# Side-chain preferences of a nanobody modelled against acylphosphatase

The target was acylphosphatase, with the sequence: MKRLRIRISGKVQGVFYRASAQAKAKELGLNGWVQNEEGGSVLIEAEGEDQKLQRMVEWCQVGPGAAQVEQVETQEVQPQGVSGFEVRR

The starting nanobody, numbered sequentially along its chain, was: QVQLVESGGGLVQAGGSLRLSCAASGFTVSDETMAWFRRAPGKEREFVAAISWTGDETFYTDSVKGRFTISRDHAKNTVSLQMNSLRPEDTAVYYCAAYERRLVGPKTVYYVYWGQGTRVTVSA

In silico complex, binder last:
Amino acid sequence: MKRLRIRISGKVQGVFYRASAQAKAKELGLNGWVQNEEGGSVLIEAEGEDQKLQRMVEWCQVGPGAAQVEQVETQEVQPQGVSGFEVRR
Amino acid sequence: QVQLVESGGGLVQAGGSLRLSCAASGFTVSDETMAWFRRAPGKEREFVAAISWTGDETFYTDSVKGRFTISRDHAKNTVSLQMNSLRPEDTAVYYCAAYERRLVGPKTVYYVYWGQGTRVTVSA
Repeated sequence: MKRLRIRISGKVQGVFYRASAQAKAKELGLNGWVQNEEGGSVLIEAEGEDQKLQRMVEWCQVGPGAAQVEQVETQEVQPQGVSGFEVRR
Repeated sequence: QVQLVESGGGLVQAGGSLRLSCAASGFTVSDETMAWFRRAPGKEREFVAAISWTGDETFYTDSVKGRFTISRDHAKNTVSLQMNSLRPEDTAVYYCAAYERRLVGPKTVYYVYWGQGTRVTVSA
């Protein structure tokens, strides 16, 4: 069980990134949340199996078709033992 | 120094096929997510296809699914895009992209690198 904080920079808001990230996280069986940040980035915290987290990070580098991702930053954080993957506002 | 060099572009009639290739130096394509993007005249660059490093998972934008295939050759350090059933709407400059992984203190950062692009023109 690991938890990652993932920050995605670029043209990533207003392109359905959060909804697409939720769908991908659920597909991978990851728990956590996704939100927009002031300044234009998207922030995710996801927890689960290490191999599934790696796949999530790979997806984040591309995002949905309208996104233009310039940078993805990850940092390991303490797992919280949550269930479900939610979009935060 | 990371360099990506695309080749294989050209002029083709609608319904035809082209195979684009991207040669990488300064990193290993098997260790990174690789992607193809395109920019049509007067439009922003858009995602086309990607291949993951973790299990050869592939991703495609809907307009090319079933027509385009991304693959990589670990021995030659290349990634390719096979484009079949081409349409005039596929006319664009196609760019290879790589996401280089770096450790920065306690964080891992993935930076995108772009090739210079190869032109594809699909005539009606």

All structures and binding effects described here were predicted by computation, and none was measured.

## CDR1 and the CDR3 strand

Against the target, the T33->V/Y111->M variant was predicted to perform better than the starting design. In CDR1, valine exchanged threonine's hydrogen bond to target Q61 for packing against E58 and Q61 on a target helix. In CDR3, methionine settled against target Q71, which tyrosine had only grazed, and binder Y99 gained contact with target V69. Closer packing probably helped, although neither mutation could be credited alone. This variant became the parent sequence.

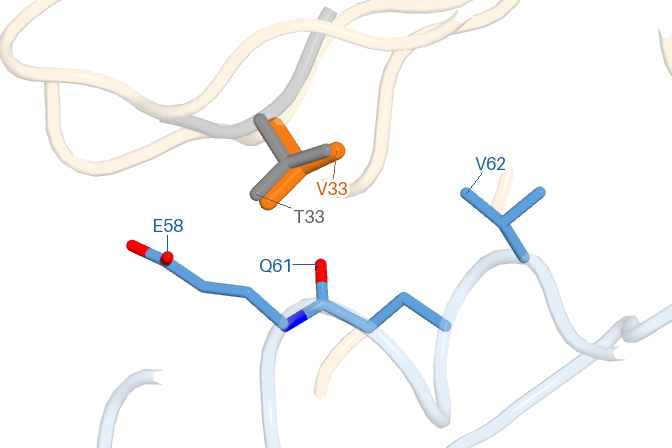
T33->V is shown beside target E58, Q61 and V62, with the old side chain gray, the new one orange and target residues blue. Here and below, any dashes link polar atoms that lie close in one sampled model; the text follows the consensus of the predictions, so the two can differ.

With Y99->L/K107->H, the binder was expected to grip the target far more loosely than the parent sequence did. In CDR3, Y99 had hydrogen-bonded to the backbone of target Q61 and V69, while K107 had formed a salt bridge with target E73. No reliable complex could be modelled, but leucine lacks a hydroxyl and histidine is mostly uncharged, so both interactions were plausibly lost. Neither mutation was kept.

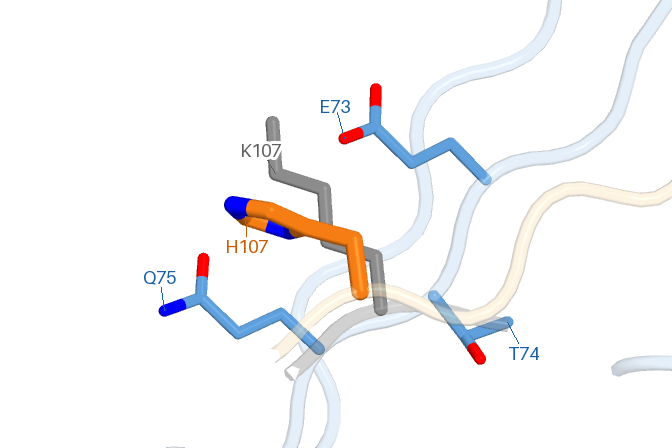
K107->H is shown with target E73, T74 and Q75.

Benchmarked against the parent sequence, the V109->E variant ranked lower for predicted binding. This CDR3 valine had rested on Q71 in a target strand, whereas glutamate lay against target E73. Repulsion between the acidic side chains was the likely cost, and valine was retained.

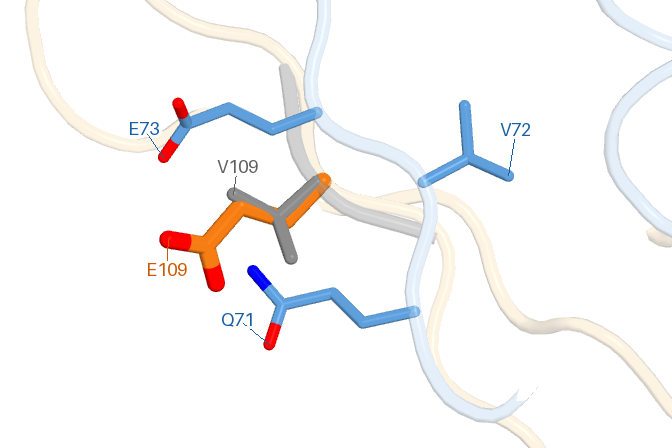
V109->E is shown with target Q71, V72 and E73.

The net result of P106->T was essentially unchanged predicted binding. The CDR3 proline had only brushed target T74 and Q75, and threonine added a hydrogen bond to Q75. Such a bond may do little more than replace one with water. The mutation was not adopted.

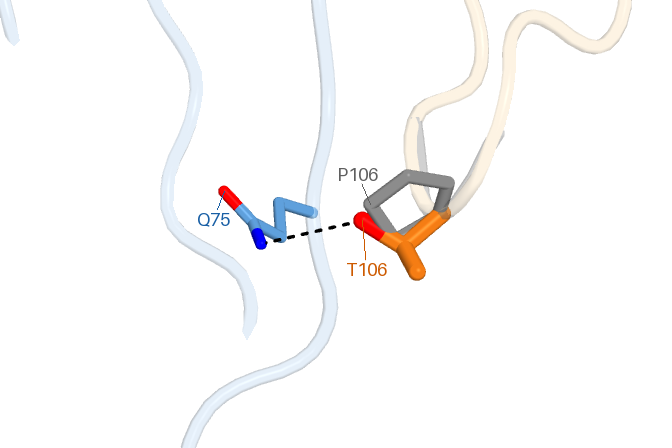
P106->T is shown beside target Q75.

For V109->E/M111->Y, computed binding deteriorated sharply relative to the parent sequence. Both original side chains had leaned on target Q71, and the variant gave no dependable pose. Because V109->E alone had been less damaging, tyrosine at binder position 111 appeared to add a penalty in this background, perhaps through its rigid bulk. The pair was discarded.

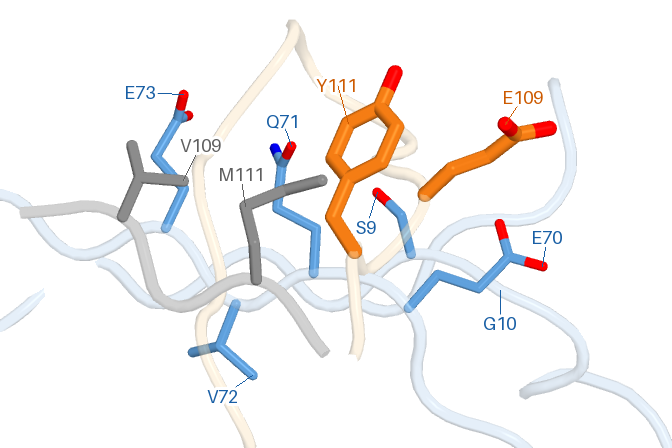
V109->E/M111->Y is laid onto the earlier design's pose, near target S9, G10 and E70 to E73.

## The helix around target Q61

In the predictions, the V33->A variant performed worse against the target than the parent sequence. Alanine kept no lasting contact where valine had touched target E58 and Q61. The binder also shifted: its framework F37 replaced F47 against target V62, and its E44 lost a salt bridge to target K11. A methyl group seemed too small to seat CDR1 on the helix, and valine stayed.

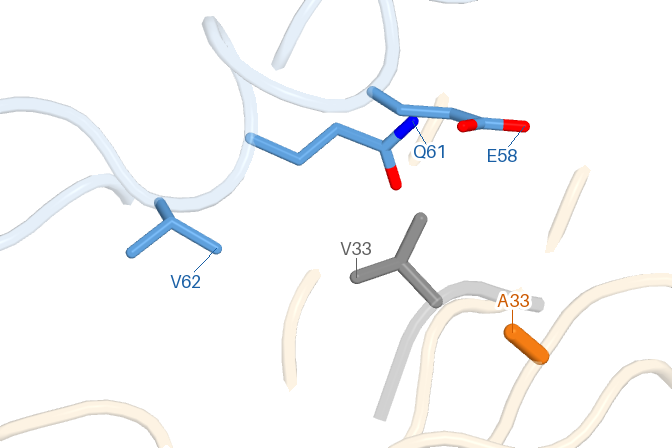
V33->A is shown with target E58, Q61 and V62.

Once Y99->V/M111->Y was introduced, the modelled grip was much looser than that of the parent sequence. No trustworthy pose emerged, leaving the cause to inference. Valine could not supply the hydrogen bonds of binder Y99 to target Q61 and V69, and tyrosine at binder position 111 had previously made little contact with target Q71. Both mutations were dropped.

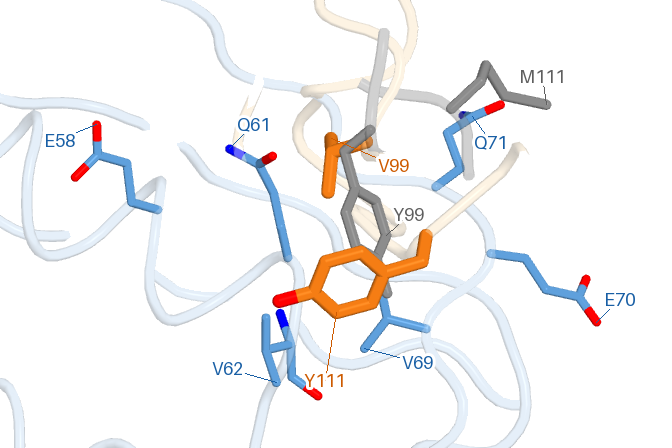
Y99->V/M111->Y is laid onto the earlier design's pose, near target Q61, V69, E70 and Q71.

Compared with the parent sequence, V33->N ranked lower for computed binding. Asparagine hydrogen-bonded to target Q61, as the starting threonine had, but gave up valine's packing, and binder Y99 lost its hold on target V69. Together with the alanine result, this suggested that position 33 benefited more from nonpolar bulk than from a polar bond. Valine was again retained.

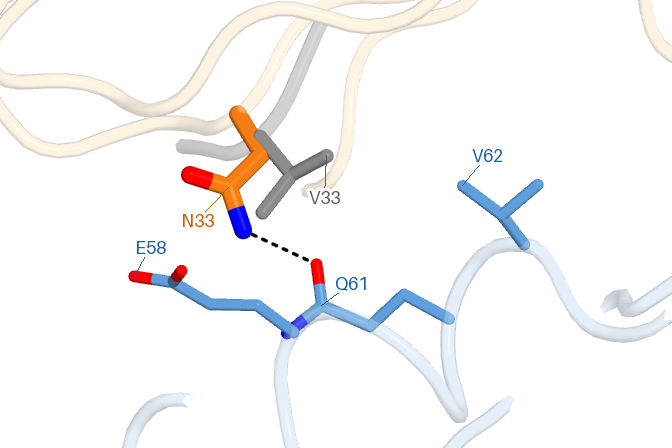
V33->N is shown with target E58, Q61 and V62.

The overall effect of F59->D/T108->H was poorer predicted binding. Binder F59, in CDR2, had lain against target W59, whereas aspartate found no stable partner, and binder F47 lost contact with target G65. In CDR3, histidine preserved the main-chain hydrogen bond to target T74. Loss of the aromatic contact was therefore the likelier cause, though it was not tested alone. The variant was set aside.

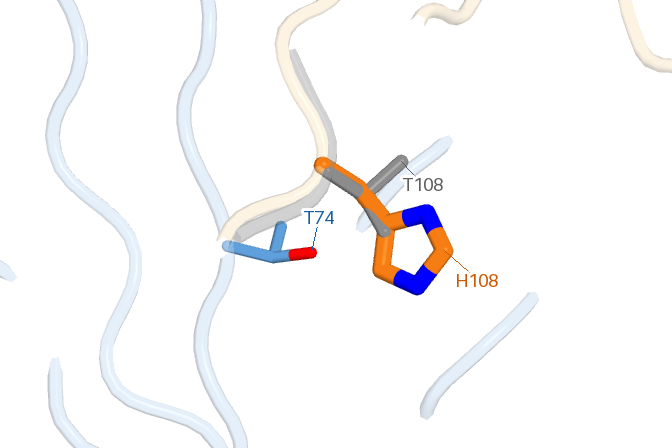
T108->H is shown beside target T74.

## CDR3 between helix and strand

With T54->Q/Y110->L, predicted binding held about steady relative to the parent sequence. Binder position 54, in CDR2, made no persistent contact before or after. Leucine at binder position 110 lost tyrosine's contact with target V57 but still packed against Q61 and V72 and kept the main-chain bond to V72. A smaller hydrophobic residue thus seemed adequate, but neither mutation was carried forward.

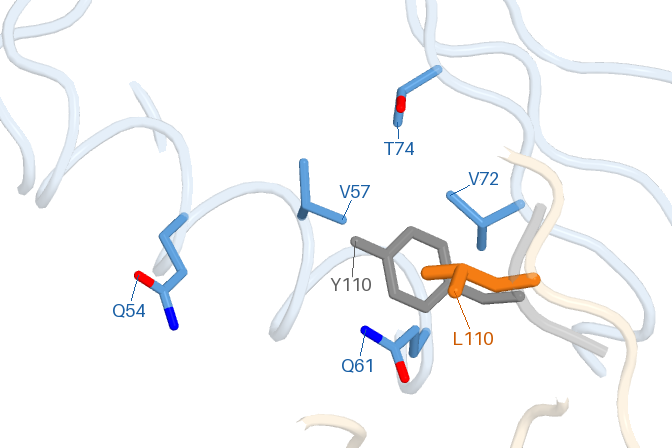
Y110->L is shown with target V57, Q61 and V72.

The Y99->R variant was predicted to perform worse against the target than the parent sequence. Arginine reproduced tyrosine's contacts with target Q61 and V69 and added a hydrogen bond to the backbone of E70. Elsewhere, however, binder F47 parted from target G65, and binder F59 from target W59. Accommodating the long, charged side chain may have disturbed the wider fit, and tyrosine was kept.

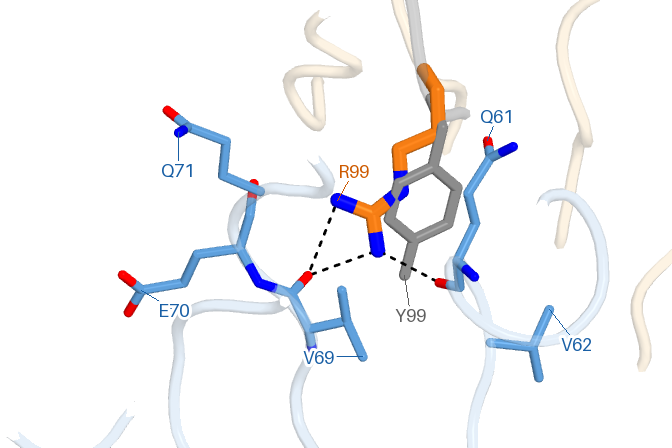
Y99->R is shown with target Q61, V69 and E70.

After V112->R, the binder was expected to hold the target more tightly than the parent sequence did. Arginine kept valine's packing and main-chain bond with target E70, and also reached the backbone of target Q61 and V69. Its guanidinium group suits carbonyl oxygens, and here it supplemented binder Y99, which probably explained the gain. Binder F59 also met target V62, although binder F47 left target G65. This variant became the parent sequence.

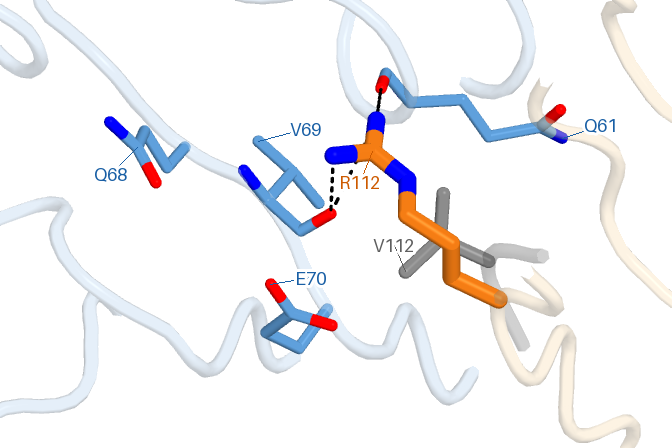
V112->R is shown with target Q61, Q68, V69 and E70.

## CDR2 and the margins of CDR3

Set against the updated parent sequence, S52->T/M111->T ranked higher for predicted binding. In CDR2, threonine packed against target E58, which serine had scarcely reached, while threonine at binder position 111 gave up methionine's packing on target Q71. The added methyl at position 52 may have supplied the gain, although the mutations were not separated. Both were carried forward.

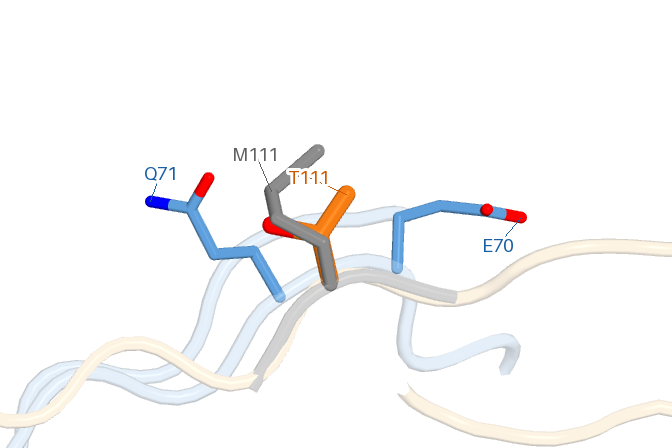
M111->T is shown with target E70 and Q71.

The outcome of A50->I/P106->H was much poorer computed binding. Isoleucine in CDR2 touched target V62 as alanine had, but binder F59 lost its own contact with V62, which suggested crowding. Histidine largely withdrew from target Q75, where proline had packed, and binder R112 lost its bond to target Q61. These modest changes did not fully explain so large a decline. Neither mutation was kept.

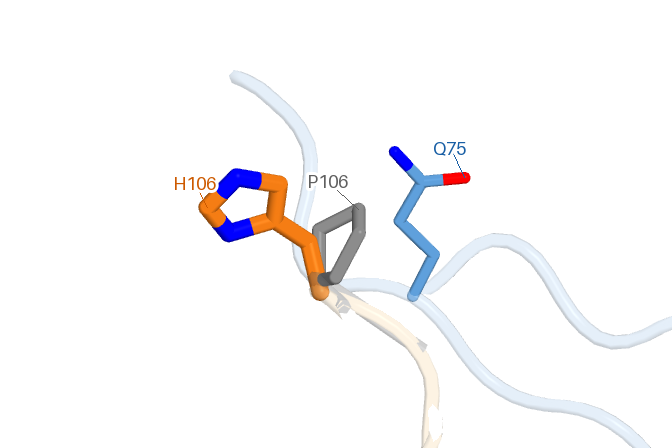
P106->H is shown beside target Q75.

With W53->P, modelled binding improved over the parent sequence. The large CDR2 tryptophan had hardly touched target E58, whereas proline sat against it. Binder T54 also gained packing on target R55, as did binder Y99 on target V69. Proline restricts the backbone and may have held the loop in a shape that suited the helix. It entered the parent sequence.

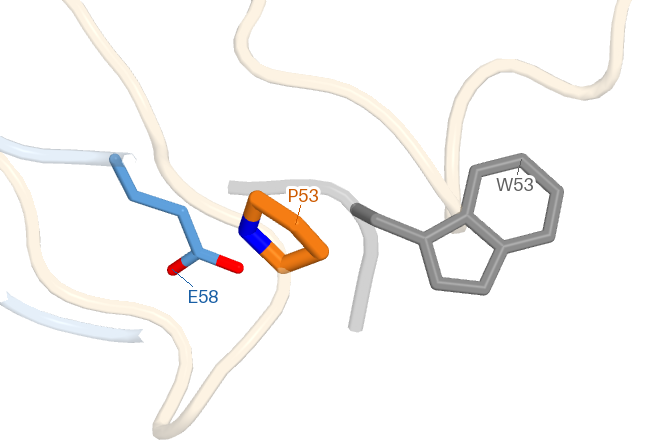
W53->P is shown beside target E58.

In this new background, P106->T was predicted to perform on par with the parent sequence. Threonine replaced proline's packing on target Q75 with a hydrogen bond, and binder K107 no longer lay near the similarly charged target R7. The position again appeared to accept either residue, and proline remained.

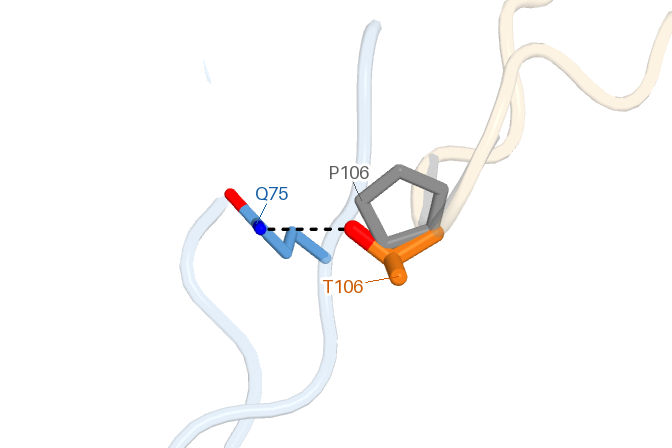
P106->T is shown with target Q75.

Once E100->V was made, the binder was expected to grip more tightly than the parent sequence. Neither residue at this CDR3 position touched the target consistently, so the contacts did not explain the result. An effect on loop shape, or removal of negative charge from a binder facing several glutamates, was possible. The mutation was retained.

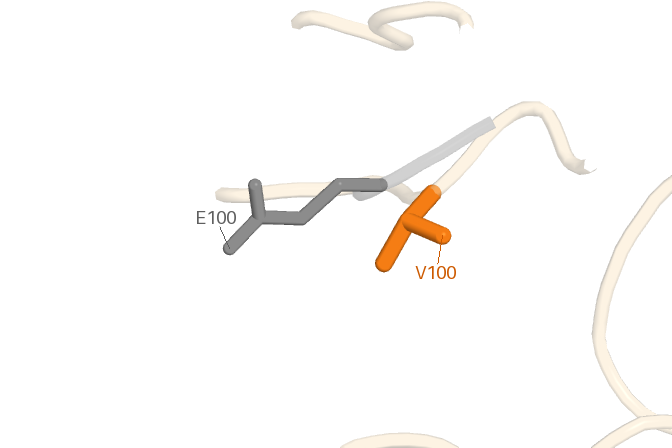
E100->V is shown with no target residue close enough to be drawn.

Benchmarked against that parent sequence, T54->V/Y99->V ranked far lower for predicted binding. Valine at binder position 54 packed against target Q54, R55 and E58 but lost threonine's side-chain hydrogen bond to E58. Valine at position 99 kept only the packing on target Q61. Binder R112 regained its bond to target Q61 while losing packing on E70. Removal of the hydroxyls probably mattered, though their shares were unresolved, and the variant was rejected.

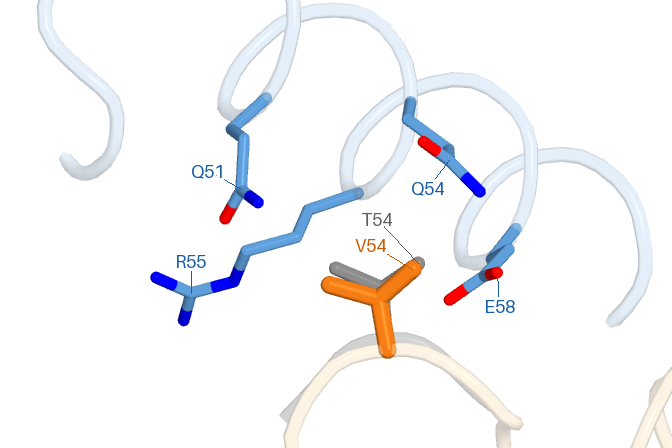
T54->V is shown with target Q51, Q54, R55 and E58.

## The interface as a whole

The best design carried T33->V/S52->T/W53->P/E100->V/Y111->T/V112->R. Its interface was modelled with confidence, and it ranked far above the starting nanobody for predicted binding.

Its sequence was: QVQLVESGGGLVQAGGSLRLSCAASGFTVSDEVMAWFRRAPGKEREFVAAITPTGDETFYTDSVKGRFTISRDHAKNTVSLQMNSLRPEDTAVYYCAAYVRRLVGPKTVYTRYWGQGTRVTVSA

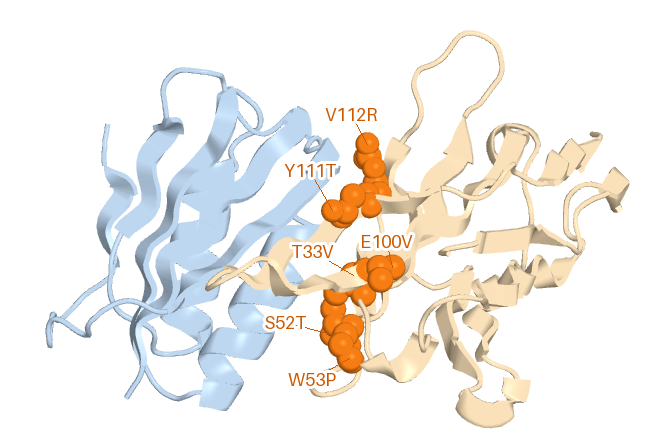
The whole final complex is shown with the target pale blue, the binder pale orange and the side chains that differ from the start as orange spheres.

The predictions favored a binder that engaged both the target helix and the neighboring strand. Along the strand, binder positions 108, 110 and 112 made main-chain hydrogen bonds to target T74, V72 and E70, respectively. Valine suited position 109, either tyrosine or leucine appeared to serve at 110, and binder K107 paired with target E73. Tyrosine at 99 and arginine at 112, both able to reach the target backbone with hydrogen bond donors, were preferred where helix and strand met.

Against the helix, the favored binder residues were compact: V33, T52 and P53 around target E58, T54 offering it a hydroxyl, and A50 beside the aromatic F59 on target V62. Valine was also preferred to glutamate at binder position 100, without direct contact.

The predictions disfavored alanine or asparagine at binder position 33, arginine at 99, glutamate at 109 and, at least alongside that glutamate, tyrosine at 111. On the weaker evidence of paired mutations, they also argued against aliphatic residues at 99, aspartate at 59 and added bulk at 50.